Client: The target is a cytoplasmic protein from Actinomycetota: MTGLHLSAEELEPVVKRLRRAQGQLTGVLKMIEEGRDCGDVVTQLAAVSKAIDRAGFSMIATGLEQCIQDGEDTTEAKKRLEKLFMSLA
The starting minibinder has 94 residues: SSQKEMFEKLMGILKGKAAKKAAKVIREMVKALQSGEKVDKKKIEELKKRLKKVIKEANGGKLSDEDVEDYANFLMLFVFLGESEEFKDFLKKN

Predicted starting complex, target first:
């Protein structure tokens, strides 16, 4: 078993956050289409970005727990997860 | 950055007695992950559960279960991946 095969149940919290972000992004596009104030659009876009970041943190944390469960070498798991964590900057 | 914003929000939640409780759990988690022996999965699960309880109680129980899970996950990642100066300062103060 590889350390990157996450079940649908394990990924449910990630999917829930991504679905929220998806709905929020649809709203941003509608605001732009309607000519809404630029500041209001950017504020909502920032909310979308934060929702996506939370989904990313949830996925990385789930991956860490799986690596621990699988008994992987913590040195290699650490390098892999650090790269993913930094990509959320 | 997103990591810095999450950390700052969490430090705002963990004040006073809650900060000391969280720091105690975090130190135990660091020890468990850095023991040089194979990692005890049940111990890590227990520590995460304790951390979630501290976080939930820290804001009068007003945090959603989703927020509590996110904050606990974030702290665990900081413990596993290593250090920031702000995180080291938190542990020294508490």
């Amino acid at each position: 078993m590889t350390g990157l095969h996450l079940s649908a149940e394990e990924l449910e919290p990630v999917v829930k956050r991504l679905r929220r972000a998806q709905g929020q992004l649809t709203g941003v596009l509608k605001m732009i289409e309607e000519g809404r104030d630029c500041g209001d659009v950017v504020t909502q876009l920032a909310a979308v970005s934060k929702a996506i970041d939370r989904a990313g943190f949830s996925m990385i944390a789930t991956g860490l727990e799986q690596c621990i469960q699988d008994g992987e070498d913590t040195t290699e798991a650490k390098k892999r997860l650090e790269k993913l964590f930094m990509s959320l900057a | 950055s997103s990591q810095k914003e999450m950390f700052e929000k969490l430090m705002g939640i963990l004040k006073g007695k809650a900060a000391k409780k969280a720091a105690k759990v975090i130190r135990e988690m660091v020890k468990a992950l850095q023991s040089g022996e194979k990692v005890d999965k049940k111990k890590i699960e227990e520590l995460k559960k304790r951390l979630k309880k501290v976080i939930k109680e820290a804001n009068g129980g007003k945090l959603s279960d989703e927020d509590v899970e996110d904050y606990a996950n974030f702290l665990m990642l900081f413990v596993f991946l290593g250090e920031s100066e702000e995180f080291k300062d938190f542990l020294k103060k508490n």
How does it sit?

Consultant: All structures and binding effects here are computed, not measured. The binder's fourth helix lays Phe74, Leu77, Phe80 and Leu81 across a hydrophobic patch around target Phe57, Leu64 and Phe85. Its Glu66, Asp67 and Asp70 form salt bridges with target arginines, while the first helix also reaches the patch.

Client: What does Asp67Pro/Tyr71Ile do in the first round?

Consultant: Computed binding goes down, so the start remains the working design. Binder Asp67 originally pairs with target Arg54, which Tyr71 grazes. The mutant cannot be placed reliably, but proline removes a charge and may distort the fourth helix.

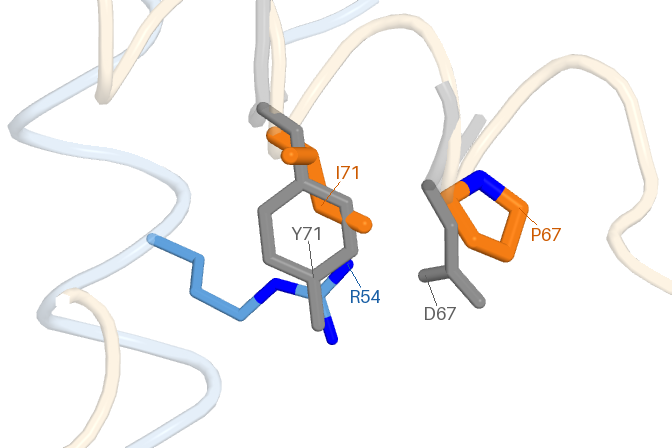
Asp67Pro/Tyr71Ile near target Arg54, with old side chains gray, new ones orange and target residues blue. In every panel, a dashed line is a polar contact in that particular model; only those that persist from model to model count as bonds in the text.

Client: And Asp67Gln/Asn73Met?

Consultant: The pair is predicted to be tolerated, but is not kept. Gln67 gives up the bridge to target Arg54, while position 73 shifts from target Ala61 to Phe57 and Ser58. The new packing may offset the lost attraction.

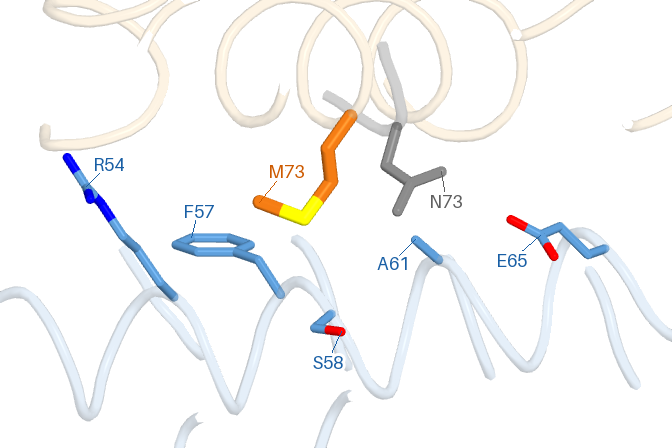
Asn73Met with target Phe57, Ser58 and Ala61.

Client: What about Met6Val/Leu77Ile?

Consultant: Computed binding holds level, and the start stays. The shorter valine in the first helix only brushes target Phe57, while isoleucine keeps leucine's hydrophobic partners.

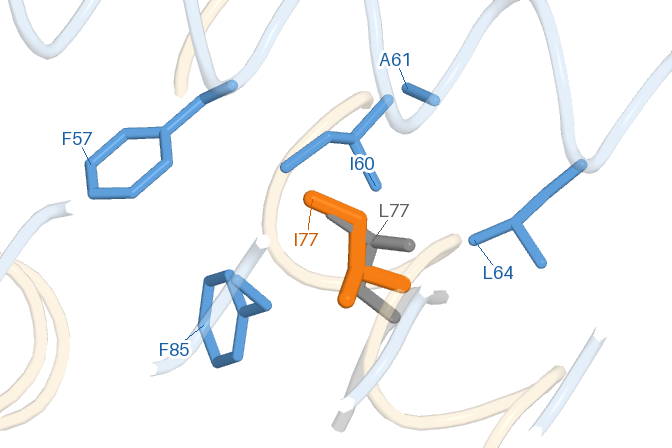
Leu77Ile with target Ile60, Ala61, Leu64 and Phe85.

Client: How does Lys41Arg/Leu77Phe fare?

Consultant: It is predicted to be tolerated, without being adopted. In the third helix, Arg41 still meets target Gln69. Phe77 trades target Phe85 for Phe57, suggesting room for different hydrophobic shapes.

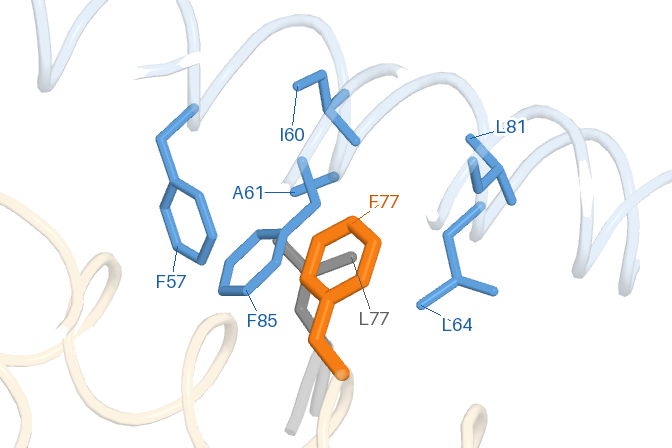
Leu77Phe with target Phe57, Leu64 and Phe85.

Client: And Met6Leu/Glu8Lys/Glu66Asp/Leu77Ile?

Consultant: Computed binding is essentially unchanged, so none carries forward. Leu6 keeps target Phe57, Ile77 adds it, and position 8 stays off the interface. Asp66 bridges to target Lys16 instead of Arg17 and Arg20, so an acid still finds a positive partner.

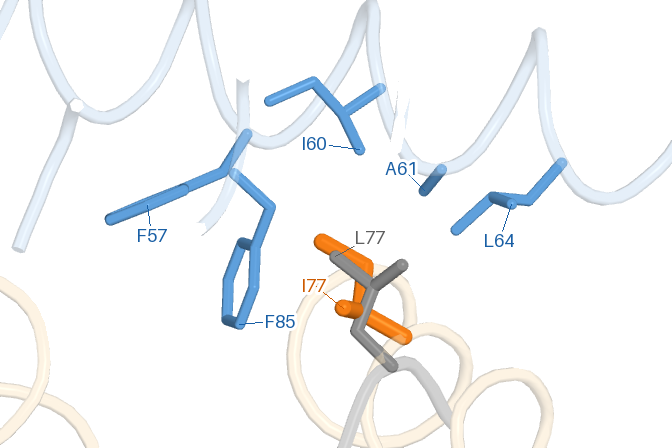
Leu77Ile with target Phe57, Ile60 and Leu64.

Client: What happens with Ser2Pro/Leu77Ile?

Consultant: Computed binding goes up, making this the working design. Pro2 loses serine's hydrogen bond to target Asp53 but stays against it and reaches target Leu88 and Ala89. Ile77 adds target Phe57. Proline often suits a helix's beginning, and Leu77Ile appears earlier in neutral combinations, so Pro2 plausibly contributes, though neither mutation is isolated.

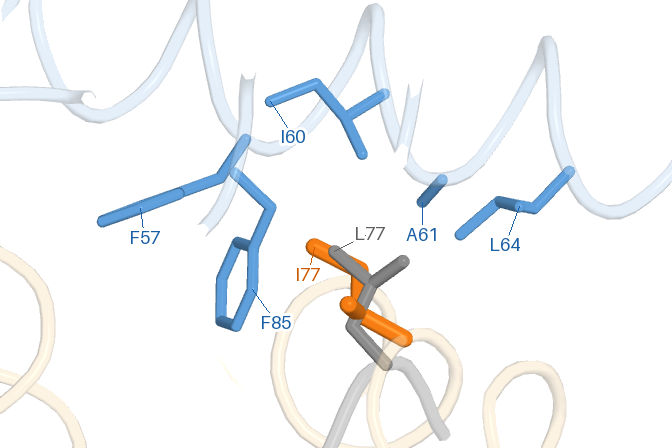
Leu77Ile with target Phe57, Ala61 and Phe85.

Client: What does Glu69Tyr/Asn73Asp do on that background?

Consultant: It is predicted to be advantageous, and both fourth-helix mutations are kept. Asp73 retains target Ala61 and gains a hydrogen bond to target Ser58, whose hydroxyl suits a carboxylate. Position 69 skims target Arg17 either way. Binder Lys48 also regains a salt bridge with target Glu65, so these polar contacts may explain the gain.

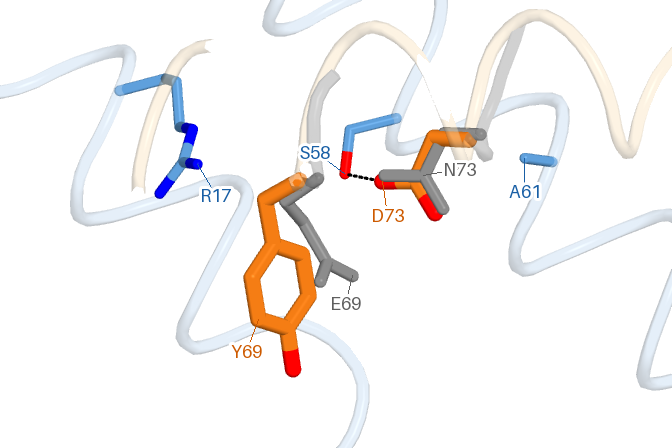
Glu69Tyr/Asn73Asp with target Arg17, Ser58 and Ala61.

Client: How about Gln3Arg/Phe74Ile/Phe78Met/Phe80Trp?

Consultant: Computed binding goes down sharply. Arg3 loses glutamine's hydrogen bonds to the target backbone at Phe85 and Leu88, and Met78 lets go of target Phe85. Ile74 keeps its partners without an aromatic ring, while the larger Trp80 reaches target Cys67. Any of these could contribute.

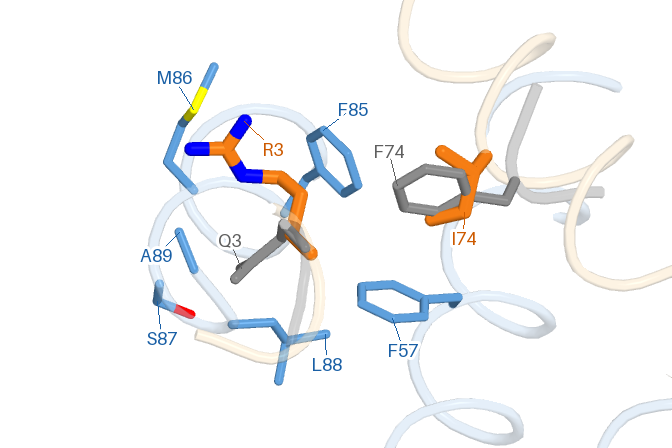
Gln3Arg/Phe74Ile with target Phe57, Phe85 and Leu88.

Client: And Gln3Ile/Leu33Ile/Phe80Trp/Leu81Asp?

Consultant: This set is predicted to be very damaging. Binder Asp81 abandons target Leu64 and Lys78 and puts a negative charge beside target Glu82, while isoleucine cannot make Gln3's side-chain hydrogen bonds. Both look costlier than Trp80, which keeps its contacts, or Ile33, which settles against target Ile68.

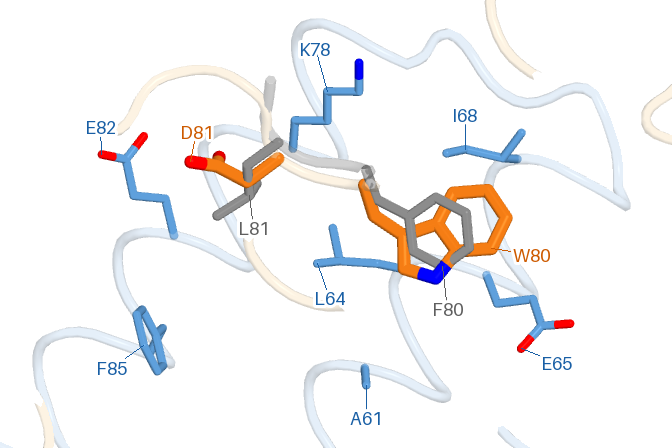
Phe80Trp/Leu81Asp with target Leu64, Lys78 and Glu82.

Client: What comes of Pro2Thr/Gln3Met?

Consultant: Computed binding goes down. Thr2 hydrogen-bonds to target Asp53, but Met3 merely rests against target Phe85 and Ala89. That exchange apparently does not make up for losing proline and glutamine's bonds to the target backbone.

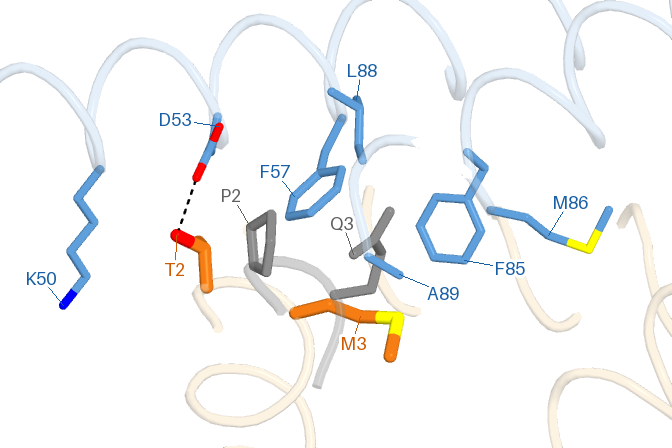
Pro2Thr/Gln3Met with target Asp53, Phe85 and Ala89.

Client: What about Glu45Lys/Asp70Ala/Phe74Trp/Phe78Val?

Consultant: Computed binding goes down steeply. Binder Ala70 cannot bridge to target Arg17 and Arg54, and Val78 no longer reaches target Phe85, although Trp74 keeps its aromatic neighbours. The losses probably outweigh any relief from removing binder Glu45's charge near target Glu65.

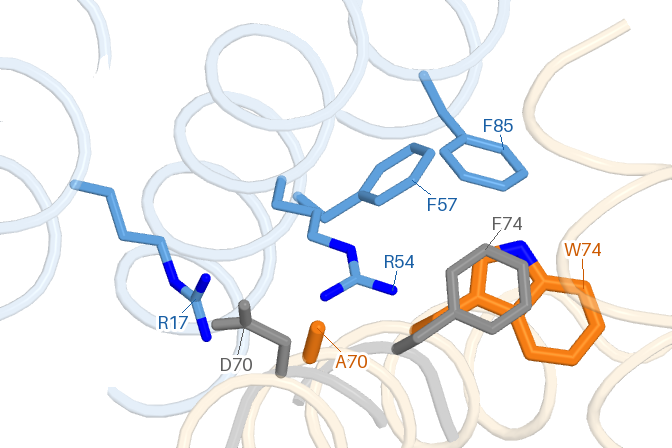
Asp70Ala/Phe74Trp with target Arg17, Arg54, Phe57 and Phe85.

Client: And Pro2Ala/Gln3Pro?

Consultant: The pair is predicted to be strongly damaging. Ala2 touches target Phe57 instead of Asp53 and Ala89. Pro3 keeps the aromatic contacts but loses the hydrogen bonds to the target backbone, and may also reshape the start of the helix.

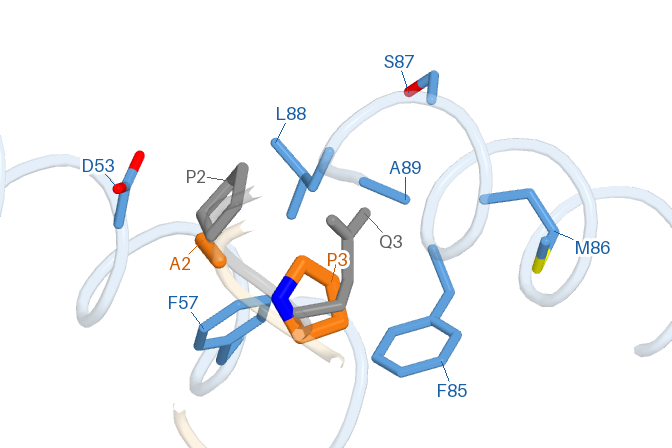
Pro2Ala/Gln3Pro with target Asp53, Phe57 and Phe85.

Client: How does Val39Ile/Lys48Ser/Asp70Asn/Leu81Phe do?

Consultant: Computed binding goes far down, and no dependable arrangement emerges, so the new contacts are unknown. The mutations remove charges that pair with target Glu65, Arg17 and Arg54, and enlarge side chains beside target Ile68 and Leu64. Either could hurt.

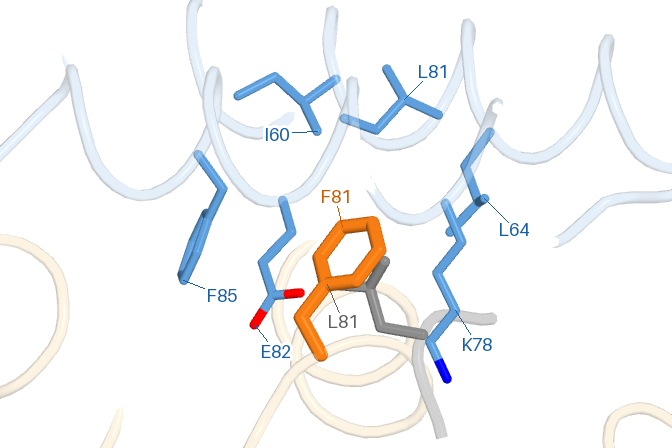
Binder Leu81Phe with target Leu64, Lys78 and Glu82.

Client: What about Pro2Ser/Phe78Leu?

Consultant: It is predicted to be damaging. Ser2 recovers its hydrogen bond to target Asp53 but leaves target Ala89, and Leu78 meets target Phe85 without an aromatic ring. This fits a preference for Pro2 without proving it.

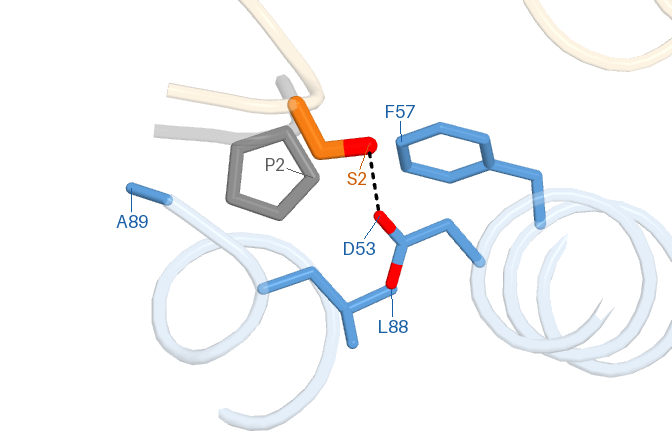
Pro2Ser with target Asp53 and Ala89.

Client: And Pro2Lys/Asp73Leu?

Consultant: Computed binding goes down a long way. Lys2 gains a salt bridge to target Asp53, but leucine cannot make Asp73's hydrogen bond to target Ser58. Binder Met6 and Ile77 also lose target Phe57 and Ile60 respectively, suggesting a wider disturbance of the fit.

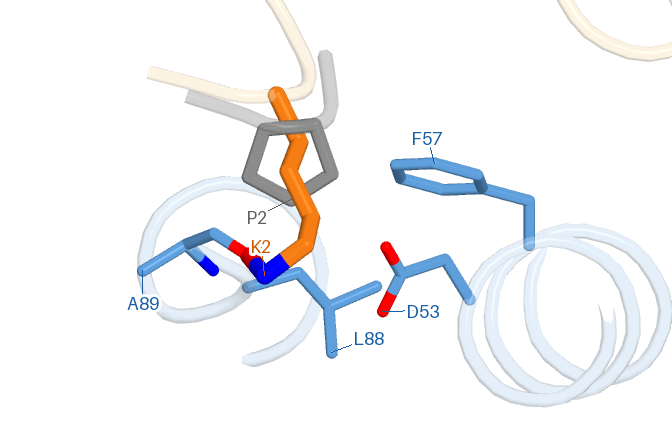
Pro2Lys with target Asp53, Phe57 and Ala89.

Client: What does Lys48Arg/Phe74Ser do?

Consultant: It is predicted to be severely damaging, and the binder's placement becomes uncertain. Arginine keeps the charge that pairs with target Glu65, so the likelier cause is a small, polar serine replacing the ring against target Phe57 and Phe85.

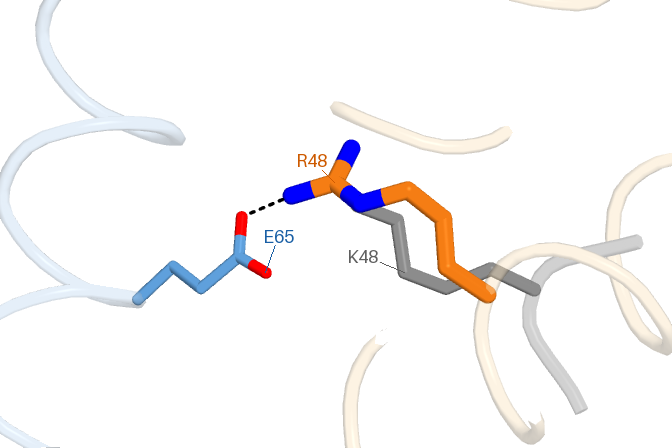
Lys48Arg with target Glu65.

Client: How about Val39Glu/Tyr71Gln?

Consultant: Computed binding goes down heavily. In a binder loop, Glu39 loses valine's contact with target Ile68, an unsuitable partner for a charge. Gln71 drops a faint contact with target Arg54, and losing tyrosine might also affect the binder's own packing.

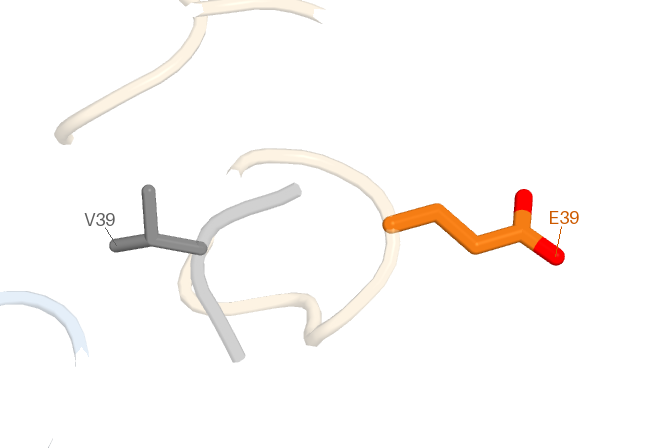
Val39Glu, with the old binder laid onto the new pose and no target residue close enough to draw.

Client: And Gln3Phe/Glu45Arg?

Consultant: These are predicted to be highly damaging. Phe3 touches target Phe85 but loses target Phe57 and the backbone hydrogen bonds, while Arg45 finds no lasting partner. Glutamine's amide again seems hard to replace.

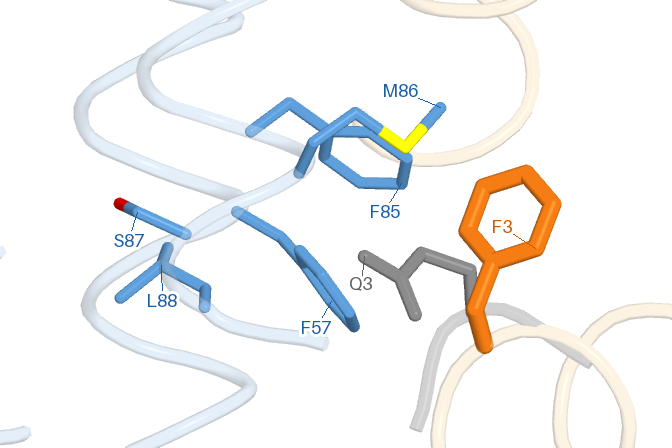
Gln3Phe with target Phe57, Phe85 and Leu88.

Client: What happens with Lys9Glu/Leu33Phe/Tyr69Glu/Phe87Leu?

Consultant: Computed binding goes up, and all four enter the working design. In the first helix, Glu9 turns repulsion from target Lys50 and Arg54 into salt bridges with both. Binder Phe33 and the restored Glu69 only graze the target, and Leu87 has no stable contact with it. The charge reversal is the likeliest explanation, though not isolated, and the gain comes despite Asp73 losing its bond to target Ser58.

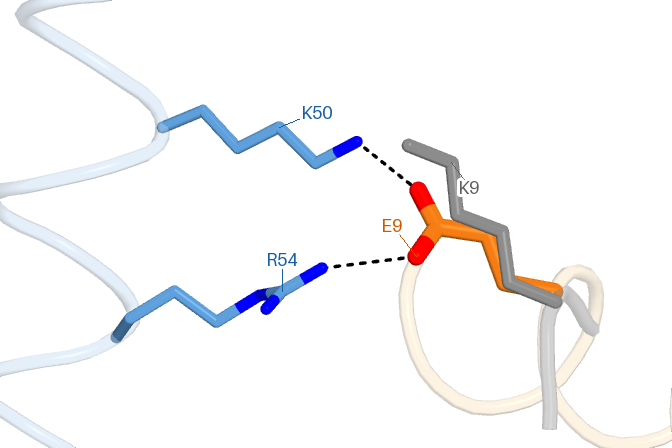
Lys9Glu with target Lys50 and Arg54.

Client: Which design ranks highest overall?

Consultant: That one, with computed binding far above the start. It carries Ser2Pro/Lys9Glu/Leu33Phe/Asn73Asp/Leu77Ile/Phe87Leu: SPQKEMFEELMGILKGKAAKKAAKVIREMVKAFQSGEKVDKKKIEELKKRLKKVIKEANGGKLSDEDVEDYADFLMIFVFLGESEELKDFLKKN

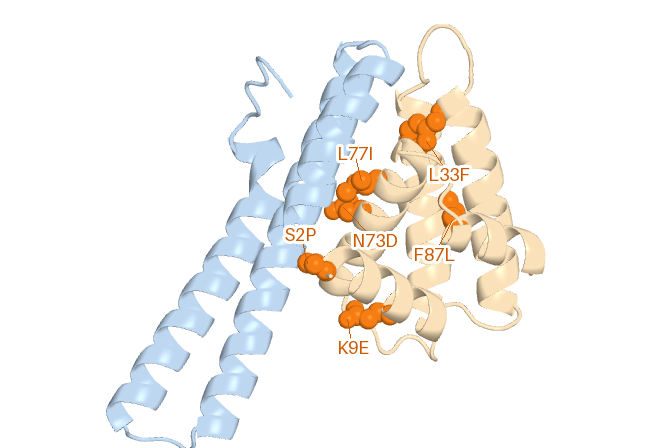
The final complex, with the target pale blue, the binder pale orange and side chains that differ from the start as orange spheres.

Client: So what does this target want from a binder?

Consultant: The predictions favor a hydrophobic fourth-helix face, with binder Phe74, Ile77, Phe78, Phe80 and Leu81 covering the patch around target Phe57, Leu64 and Phe85. Position 77 also accepts leucine or phenylalanine. Around that face they favor complementary charges: binder acids at 9, 66, 67 and 70 facing target Arg17, Arg20, Lys50 and Arg54, and binder Lys48 facing target Glu65. At the binder's tip they favor Pro2, with Gln3 bonding to the target backbone.

They disfavor replacing binder Gln3, neutralizing its Asp70, shrinking Phe74 or Phe78, and putting acids at hydrophobic positions 39 and 81. Because every round combines mutations, each of these preferences remains an inference.